# An antibody Fv against a YwqK family antitoxin

The target is a bacterial YwqK family antitoxin from a toxin-antitoxin system.

Target sequence: MRYTFLMAISLLGAGCSHNDLSEEFNEESSEFVSLNQLQNRGIDGYYVLETDSPYNGEVIDYYENNQIKYRVQIESGFKEGLWISWHQNGQKKNEGNYSNGAKDGLWSHWYKNGNKSNERNWNKGKPHGSVIEWYGNGQRYLEQNFKNGKYDGVFIRWHENGQMMSKVKYQNDQIVEGSENYWNSKGESVDSAAKAIF

Starting Fv, with heavy chain (HC) and light chain (LC) each numbered sequentially: VH: QVQLQQSGPEVVKPGASVKMSCKASGYAFSDDDMHWVRQKPGQGLDWIGYIDFDLGKADYDEKFKGKATLTSDTSTSTAYMELSSLRSEDTAVYYCARRGSFFGFGWLFEYWGQGTLVTVSS VL: DIVMTQSPDSLAVSLGERVTMNCKSSQSLYDKKNKVNLLAWYQQKPGQSPKLLIYWASRRASGVPDRFSGSGSGTDFTLTISSVQAEDVAVYYCQQVKKGVTFGGGTKLEIK

Predicted complex (target, then binder):
Amino acid sequence: MRYTFLMAISLLGAGCSHNDLSEEFNEESSEFVSLNQLQNRGIDGYYVLETDSPYNGEVIDYYENNQIKYRVQIESGFKEGLWISWHQNGQKKNEGNYSNGAKDGLWSHWYKNGNKSNERNWNKGKPHGSVIEWYGNGQRYLEQNFKNGKYDGVFIRWHENGQMMSKVKYQNDQIVEGSENYWNSKGESVDSAAKAIF
Amino acid sequence: QVQLQQSGPEVVKPGASVKMSCKASGYAFSDDDMHWVRQKPGQGLDWIGYIDFDLGKADYDEKFKGKATLTSDTSTSTAYMELSSLRSEDTAVYYCARRGSFFGFGWLFEYWGQGTLVTVSS
Amino acid sequence: DIVMTQSPDSLAVSLGERVTMNCKSSQSLYDKKNKVNLLAWYQQKPGQSPKLLIYWASRRASGVPDRFSGSGSGTDFTLTISSVQAEDVAVYYCQQVKKGVTFGGGTKLEIK
């Protein structure tokens, strides 16, 4: 299968042209309901109000200016698969995957100007792997590393001018002794995080 | 390290409303939900409801519908609960709480805020 | 709705004694899909927030001492402390998560 619709590339659901070439898409029943018709019942996830079955279908929401806010599938009551959301100006806001209601794999986030703001890696709802954040100007701001929800690996911060501010190594949520290094915005080594801010 | 920091105690008169906050820090703000639990003085725990941060969707236990309103602000990783039409029996500690890494099912609360005491004095 | 009943309401024991407390649900908490009992136990020490002790009836949460154990299935569940320590003074709550969330009324543990 071509995933079909790579036409889905940028677009899922209603509003697609039904034209001939995508007859495979001519009734893509992207079933969705408004948020107020759903209720989360806990262990079995979301239901359509007054039904006995977990919801299966899409959830879409919009800003007041009719710009799409987000879309995601619900399978057997839980968020599943691709999540995409947008800023009110139409620029992509964040994107990633859910697995059985939990964030899983790489999640990417962007500022309203289209520059990336962070990337986060998840293992079934726990941070696992790297987290990288950027200033709005595109310079790196932060790098953290996790193993199943605990700091594990380097923890780096940068000044907005691109100069490193701190580098600390963690193991199982604990700072590795002797691993702390700090620099002020002029690139001069300092002996504490408080002095590094300047 | 996951932390949930709640707003300070409130003393209000009957009939008033109060809005309290719960700010998540660490990786807890990356979860999609926040739960709220009431504990009246000397009594047990009552689940109030929850809000899904990504969807902006709140769901309530039946006895709190119309009493509690849950909202969130993802830009500050903060959840809010407003209690309306307060009476003396609403005097309680109100906790925010979050699921741990136990999957997207089962509302088991691994992380708890310190609680917000609301006192309704006549 | 599922009603959760805990017993006893309170108990006082000497340090080092074995303690059991019970939690009964009005409906079975066994979940066939996930093959677990949808019950948890919480400890609340004086002046503190609740702390998760046991999930899925018998699994200890991270950092919980080995002296705490949970057992039972269906409608009848037990929390056991094999050798009570001074820091175990608390109220213990069970919680069902099969239909929404309901907590039991609690069992207060004191040291004689």

All structures and binding effects here are computed rather than measured, and they may be mistaken.

## The surface around target Asn40

Step 1 is HC Trp107→Thr, which, taken on its own, is predicted to disfavor binding strongly. The tryptophan lies against target Asn40, Arg41 and Gly42, whereas the threonine variant cannot be placed reliably on the target. A small side chain probably cannot replace the broad indole ring over this stretch. The starting design remains the template, the design that each edit must beat.

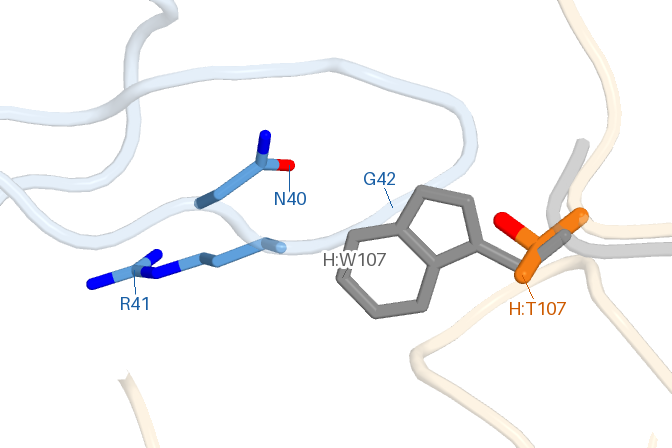
HC Trp107→Thr overlaid on the template's pose near target Asn40, Arg41 and Gly42, with the old side chain gray, the new one orange and target residues blue. Throughout, dashed lines are the polar contacts of just the one model drawn; some don't hold up in repeat predictions, and the text doesn't count them.

Step 2 is HC Tyr50→Val, and with it the template is expected to be outperformed as a binder. The tyrosine hydrogen-bonds to target Asn40 and Tyr46, while valine only grazes Asn40. Meanwhile HC Lys57 gains contact with target Tyr46, and HC Tyr27 with target Trp122. Removing the ring may let the loops settle better, outweighing the lost hydrogen bonds. This variant becomes the template.

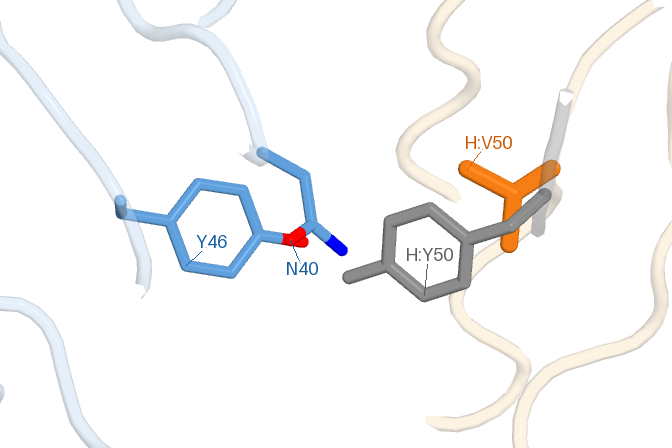
HC Tyr50→Val beside target Asn40 and Tyr46.

## CDR-L1, CDR-H1 and CDR-L3

Step 3, LC Asp31→Tyr, leaves predicted affinity about where it was. Aspartate hardly reaches target Ile43, while tyrosine rests against it, a more natural partner for a hydrophobic side chain. However, HC Gln1 loses target Tyr151 and HC Tyr27 loses target Trp122, which may offset the gain. The template stays.

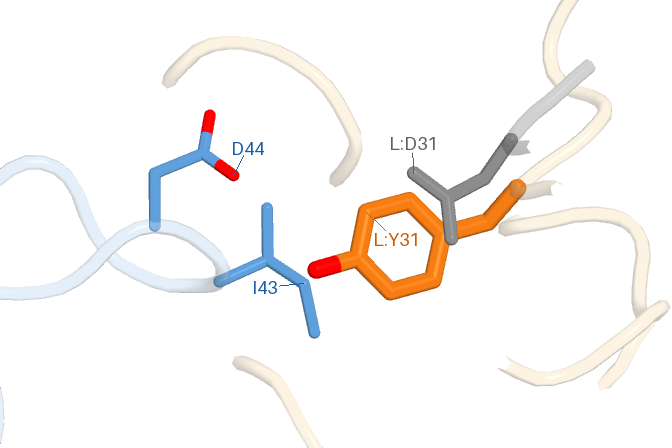
LC Asp31→Tyr near target Ile43 and Asp44.

Given HC Ala28→Phe in step 4, the variant is expected to roughly equal the template. Alanine touches target Trp122, but the larger ring lies against target Pro127 and Gly149 instead, and the same HC Gln1 and HC Tyr27 contacts disappear. This looks like an even trade, and it is not carried forward.

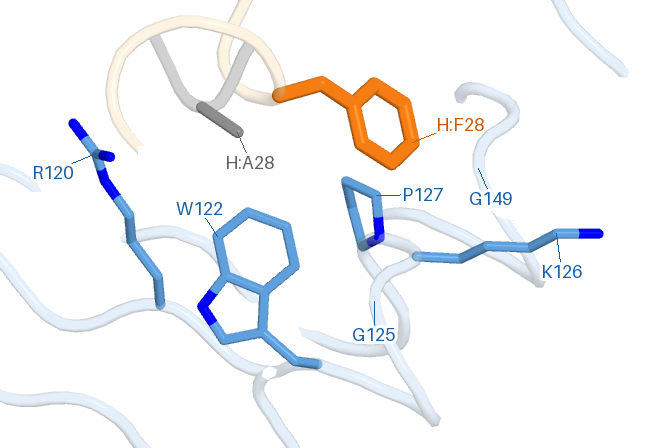
HC Ala28→Phe among target Trp122, Pro127 and Gly149.

Step 5, LC Gly100→Leu, appears binding-neutral in the model. Glycine makes no lasting contact, and leucine reaches target Arg41. Leaning on a flexible, charged side chain may simply be worth little. The template is unchanged.

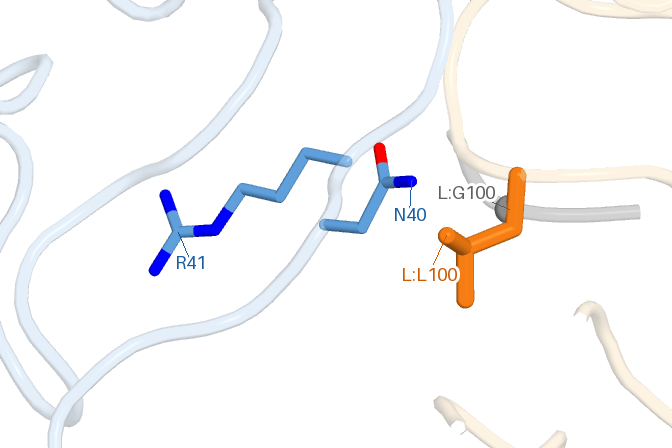
LC Gly100→Leu near target Asn40 and Arg41.

## The loops around target Gly125 and Gly149

Step 6 combines HC Asp32→Tyr, HC Phe102→Thr and HC Gly104→Tyr, and the result is predicted to outperform the template. Neither HC Asp32 nor HC Gly104 holds a steady contact, but HC Tyr32 meets target Trp122 and HC Tyr104 covers target Ala102, Lys124 and Gly125. HC Phe102 only brushes target Lys126, whereas the smaller threonine fits against target Gly149 and Lys150.

Polar contacts also form. HC Asp31 pairs with target Arg120, HC Asp54 regains a salt bridge to target Lys103, and HC Arg99 hydrogen-bonds to the backbone of target Gly125. HC Tyr27 leaves target Trp122 and Pro127. Broader aromatic coverage and better charge pairing plausibly both help, though no single edit can take the credit. All three enter the template.

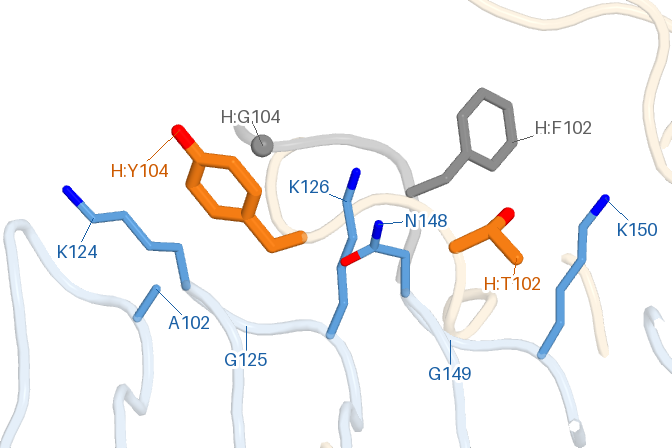
HC Phe102→Thr and HC Gly104→Tyr near target Ala102, Lys124, Gly125, Gly149 and Lys150.

Step 7 makes HC Asp59→Lys, HC Arg99→His and HC Tyr104→Gln, and predicted affinity falls far below the template's. No dependable pose emerges, so only the old contacts offer clues. HC Asp59 touches target Gln39 and hydrogen-bonds to the Asn40 backbone, HC Arg99 bonds to target Gly125, and HC Tyr104 covers that same loop. Reversing a charge, shortening a donor or removing a ring could each be responsible. None is kept.

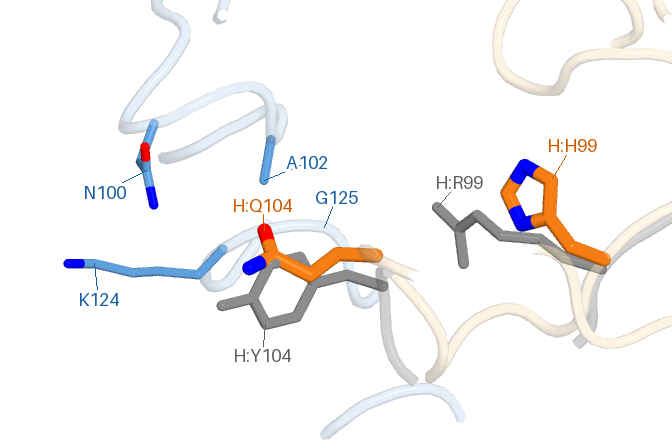
HC Tyr104→Gln and HC Arg99→His overlaid on the template's pose near target Ala102, Lys124 and Gly125.

## The patch around target Arg120

Given HC Ala28→Phe, HC Ser30→Asn and LC Asp31→Tyr in step 8, the variant is expected to surpass the template. HC Ala28 now barely reaches target Arg120, while phenylalanine lies against both Arg120 and His109, groups that suit a flat ring. HC Asn30, like the serine before it, only skims target Lys103. LC Tyr31 again turns a glancing contact with target Ile43 into firmer packing.

Two of these edits looked neutral singly on an earlier template, where the phenylalanine found different partners. Context may therefore matter, although the asparagine's share is untested. All three are carried forward.

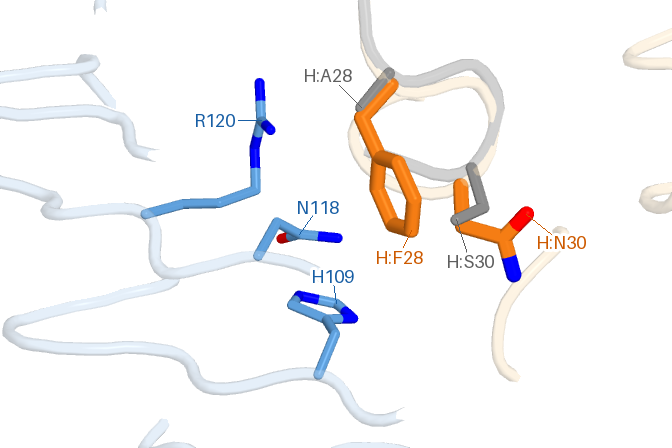
HC Ala28→Phe and HC Ser30→Asn near target His109, Asn118 and Arg120.

Step 9, HC Asp31→Thr, is predicted on its own to disfavor binding. Threonine still touches target Trp122 but cannot make the aspartate's salt bridges to target Lys103 and Arg120. HC Arg99 also loses its bond to target Gly125, and HC Ser101 loses its packing on target Pro127 and its bond to the Gly149 backbone. A new hydrogen bond from LC Tyr31 to target Asp44 apparently cannot compensate. The negative charge seems important here, and the template retains it.

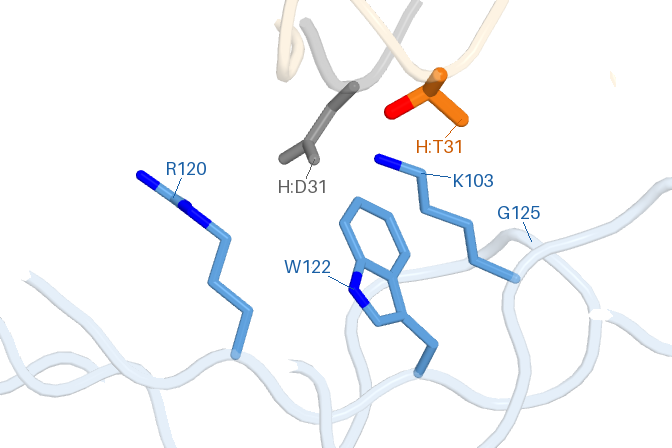
HC Asp31→Thr among target Lys103, Arg120 and Trp122.

## Aromatic patches and neighboring loops

If step 10's HC Asp31→Asn, HC Leu55→Tyr and HC Trp107→Tyr go ahead, the template is expected to be by far the better binder. The variant has no trustworthy pose. It removes the charge facing target Lys103 and Arg120, shrinks the ring over target Asn40 to Gly42, and enlarges the leucine nestled among target Tyr46, Tyr70, Lys79 and Trp83. Steps 1 and 9 cast suspicion on the changes at HC 107 and HC 31, but the effects cannot be separated. The template stays.

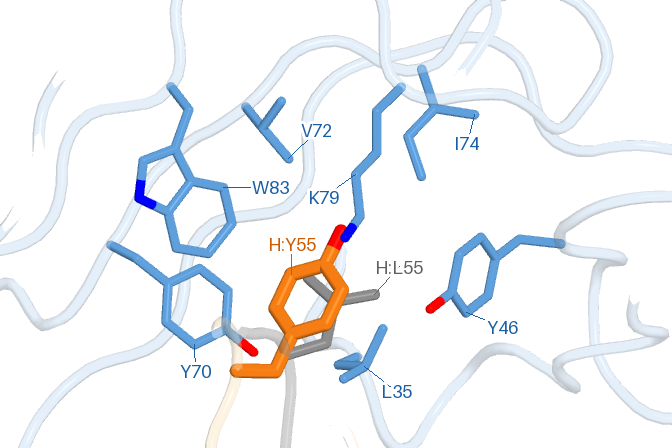
HC Leu55→Tyr near target Tyr46, Tyr70, Lys79 and Trp83.

Step 11 makes HC Phe28→Leu, HC Arg99→Leu and LC Tyr31→Trp, and predicted affinity is diminished. HC Leu28 keeps target Arg120 but loses His109. HC Leu99 has no side-chain donor for target Gly125, and HC Ser101 again loses Pro127 and its Gly149 bond. LC Trp31 meets target Ile43 much as tyrosine does, so the heavy-chain losses are the likelier cause. The edits are dropped.

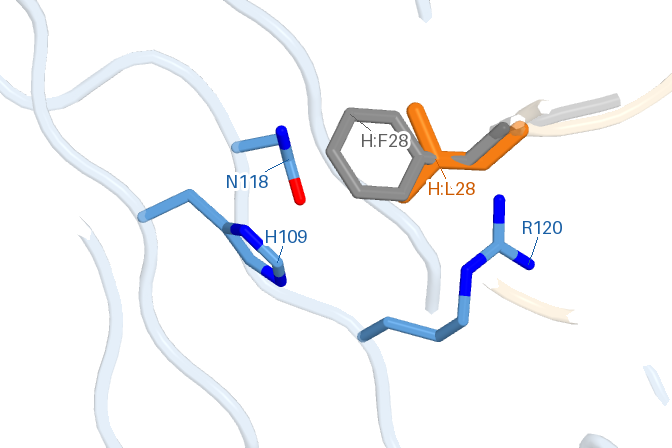
HC Phe28→Leu near target His109, Asn118 and Arg120.

Given HC Asp54→Leu in step 12, the variant is expected to match the template. Aspartate touches target Trp83, hydrogen-bonds to target Tyr98 and pairs with target Lys103. Leucine gives up the polar bonds but packs against the target's Trp83 and Trp107. Hydrophobic contact seems to compensate at this mixed site. With no clear gain, aspartate stays.

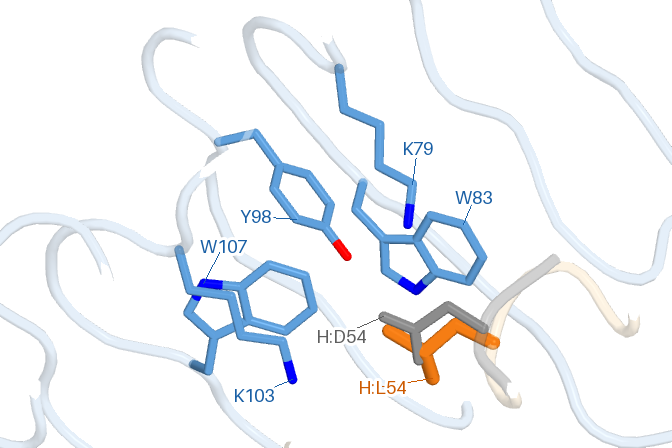
HC Asp54→Leu among target Trp83, Tyr98, Lys103 and Trp107.

Taken together, step 13's HC Leu55→Tyr, HC Arg99→Asn and LC Tyr31→Met are predicted to disfavor binding strongly. HC Tyr55 keeps the leucine's neighbors and adds target Leu35 and Val72, but the backbone hydrogen bond to target Tyr70 disappears. Nearby, HC Lys57 loses packing on target Leu38 and Tyr46, and HC Asp59 loses target Gln39, suggesting that the ring crowds CDR-H2. HC Asn99 no longer holds target Gly125, while LC Met31 still touches target Ile43. The template is unchanged.

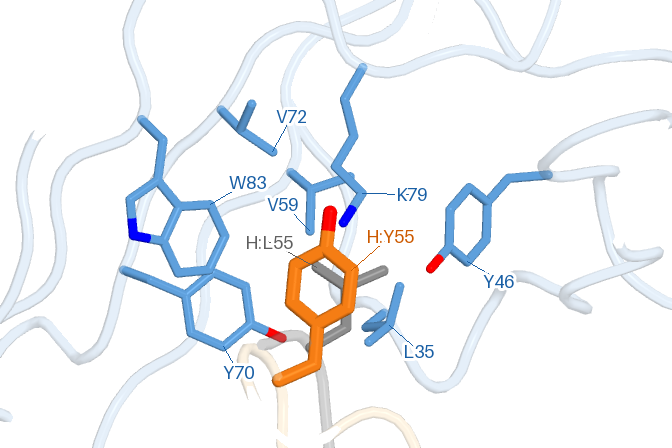
HC Leu55→Tyr among target Leu35, Tyr46, Tyr70, Val72, Lys79 and Trp83.

## CDR-H3

With step 14's HC Arg99→Pro, HC Thr102→Gly and HC Tyr104→Phe, the template is expected to remain the better binder. Proline loses the arginine's bond to target Gly125. HC Gly102 makes its own backbone bond there but gives up target Gly149 and Lys150. HC Phe104 moves from target Lys124 and Gly125 to Ile43, HC Phe103 reaches target Phe78, and HC Ser101 leaves target Pro127 and Gly149. Proline and glycine both alter backbone preferences, so the loop probably adopts a less favorable fit. These edits are not kept.

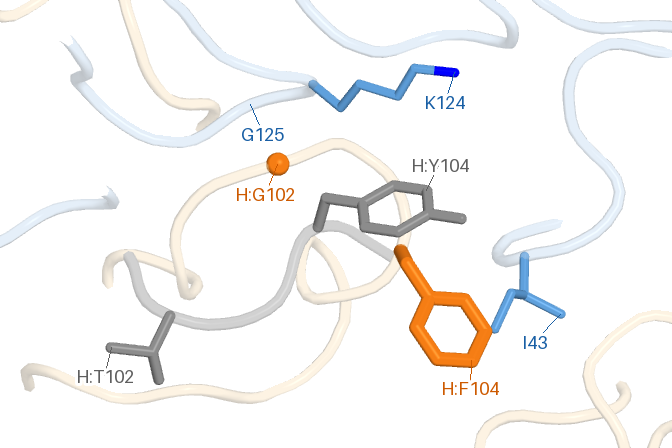
HC Thr102→Gly and HC Tyr104→Phe near target Ile43, Lys124 and Gly125, with the template overlaid on the variant's pose.

## The whole interface

The best design is the step 8 template, which has a confidently modelled interface and is predicted to bind far better than the start. It carries HC Phe28, Asn30, Tyr32, Val50, Thr102 and Tyr104, plus LC Tyr31.

Final sequence: VH: QVQLQQSGPEVVKPGASVKMSCKASGYFFNDYDMHWVRQKPGQGLDWIGVIDFDLGKADYDEKFKGKATLTSDTSTSTAYMELSSLRSEDTAVYYCARRGSTFYFGWLFEYWGQGTLVTVSS VL: DIVMTQSPDSLAVSLGERVTMNCKSSQSLYYKKNKVNLLAWYQQKPGQSPKLLIYWASRRASGVPDRFSGSGSGTDFTLTISSVQAEDVAVYYCQQVKKGVTFGGGTKLEIK

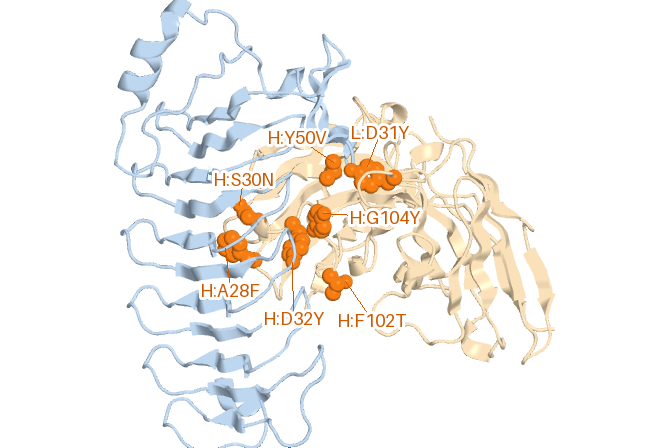
The final complex, with the target pale blue, the binder pale orange and side chains that differ from the start as orange spheres.

The predictions favor a large aromatic at HC 107 over target Asn40 to Gly42, and an acid at HC 31 facing target Lys103 and Arg120. Single edits support both. They also favor valine over tyrosine at HC 50, while HC 54 accepts either aspartate or leucine.

Grouped edits give less certain support for rings at HC 28 against target His109 and Arg120, at HC 32 against target Trp122, and at HC 104 against target Lys124 and Gly125. The same caution applies to HC Leu55 in the target's aromatic patch, HC Asp59 at target Asn40, HC Thr102 at target Gly149 and LC Tyr31 at target Ile43. Every variant lacking HC Arg99, the long donor to target Gly125, is predicted to bind less well, though it was never changed alone.

The predictions argue against shrinking HC Trp107 or neutralizing HC Asp31 and, more tentatively, against enlarging HC Leu55 or pulling CDR-H3 away from the target's Gly125 and Gly149 loops. They favor added contacts only where the rest of the interface still fits.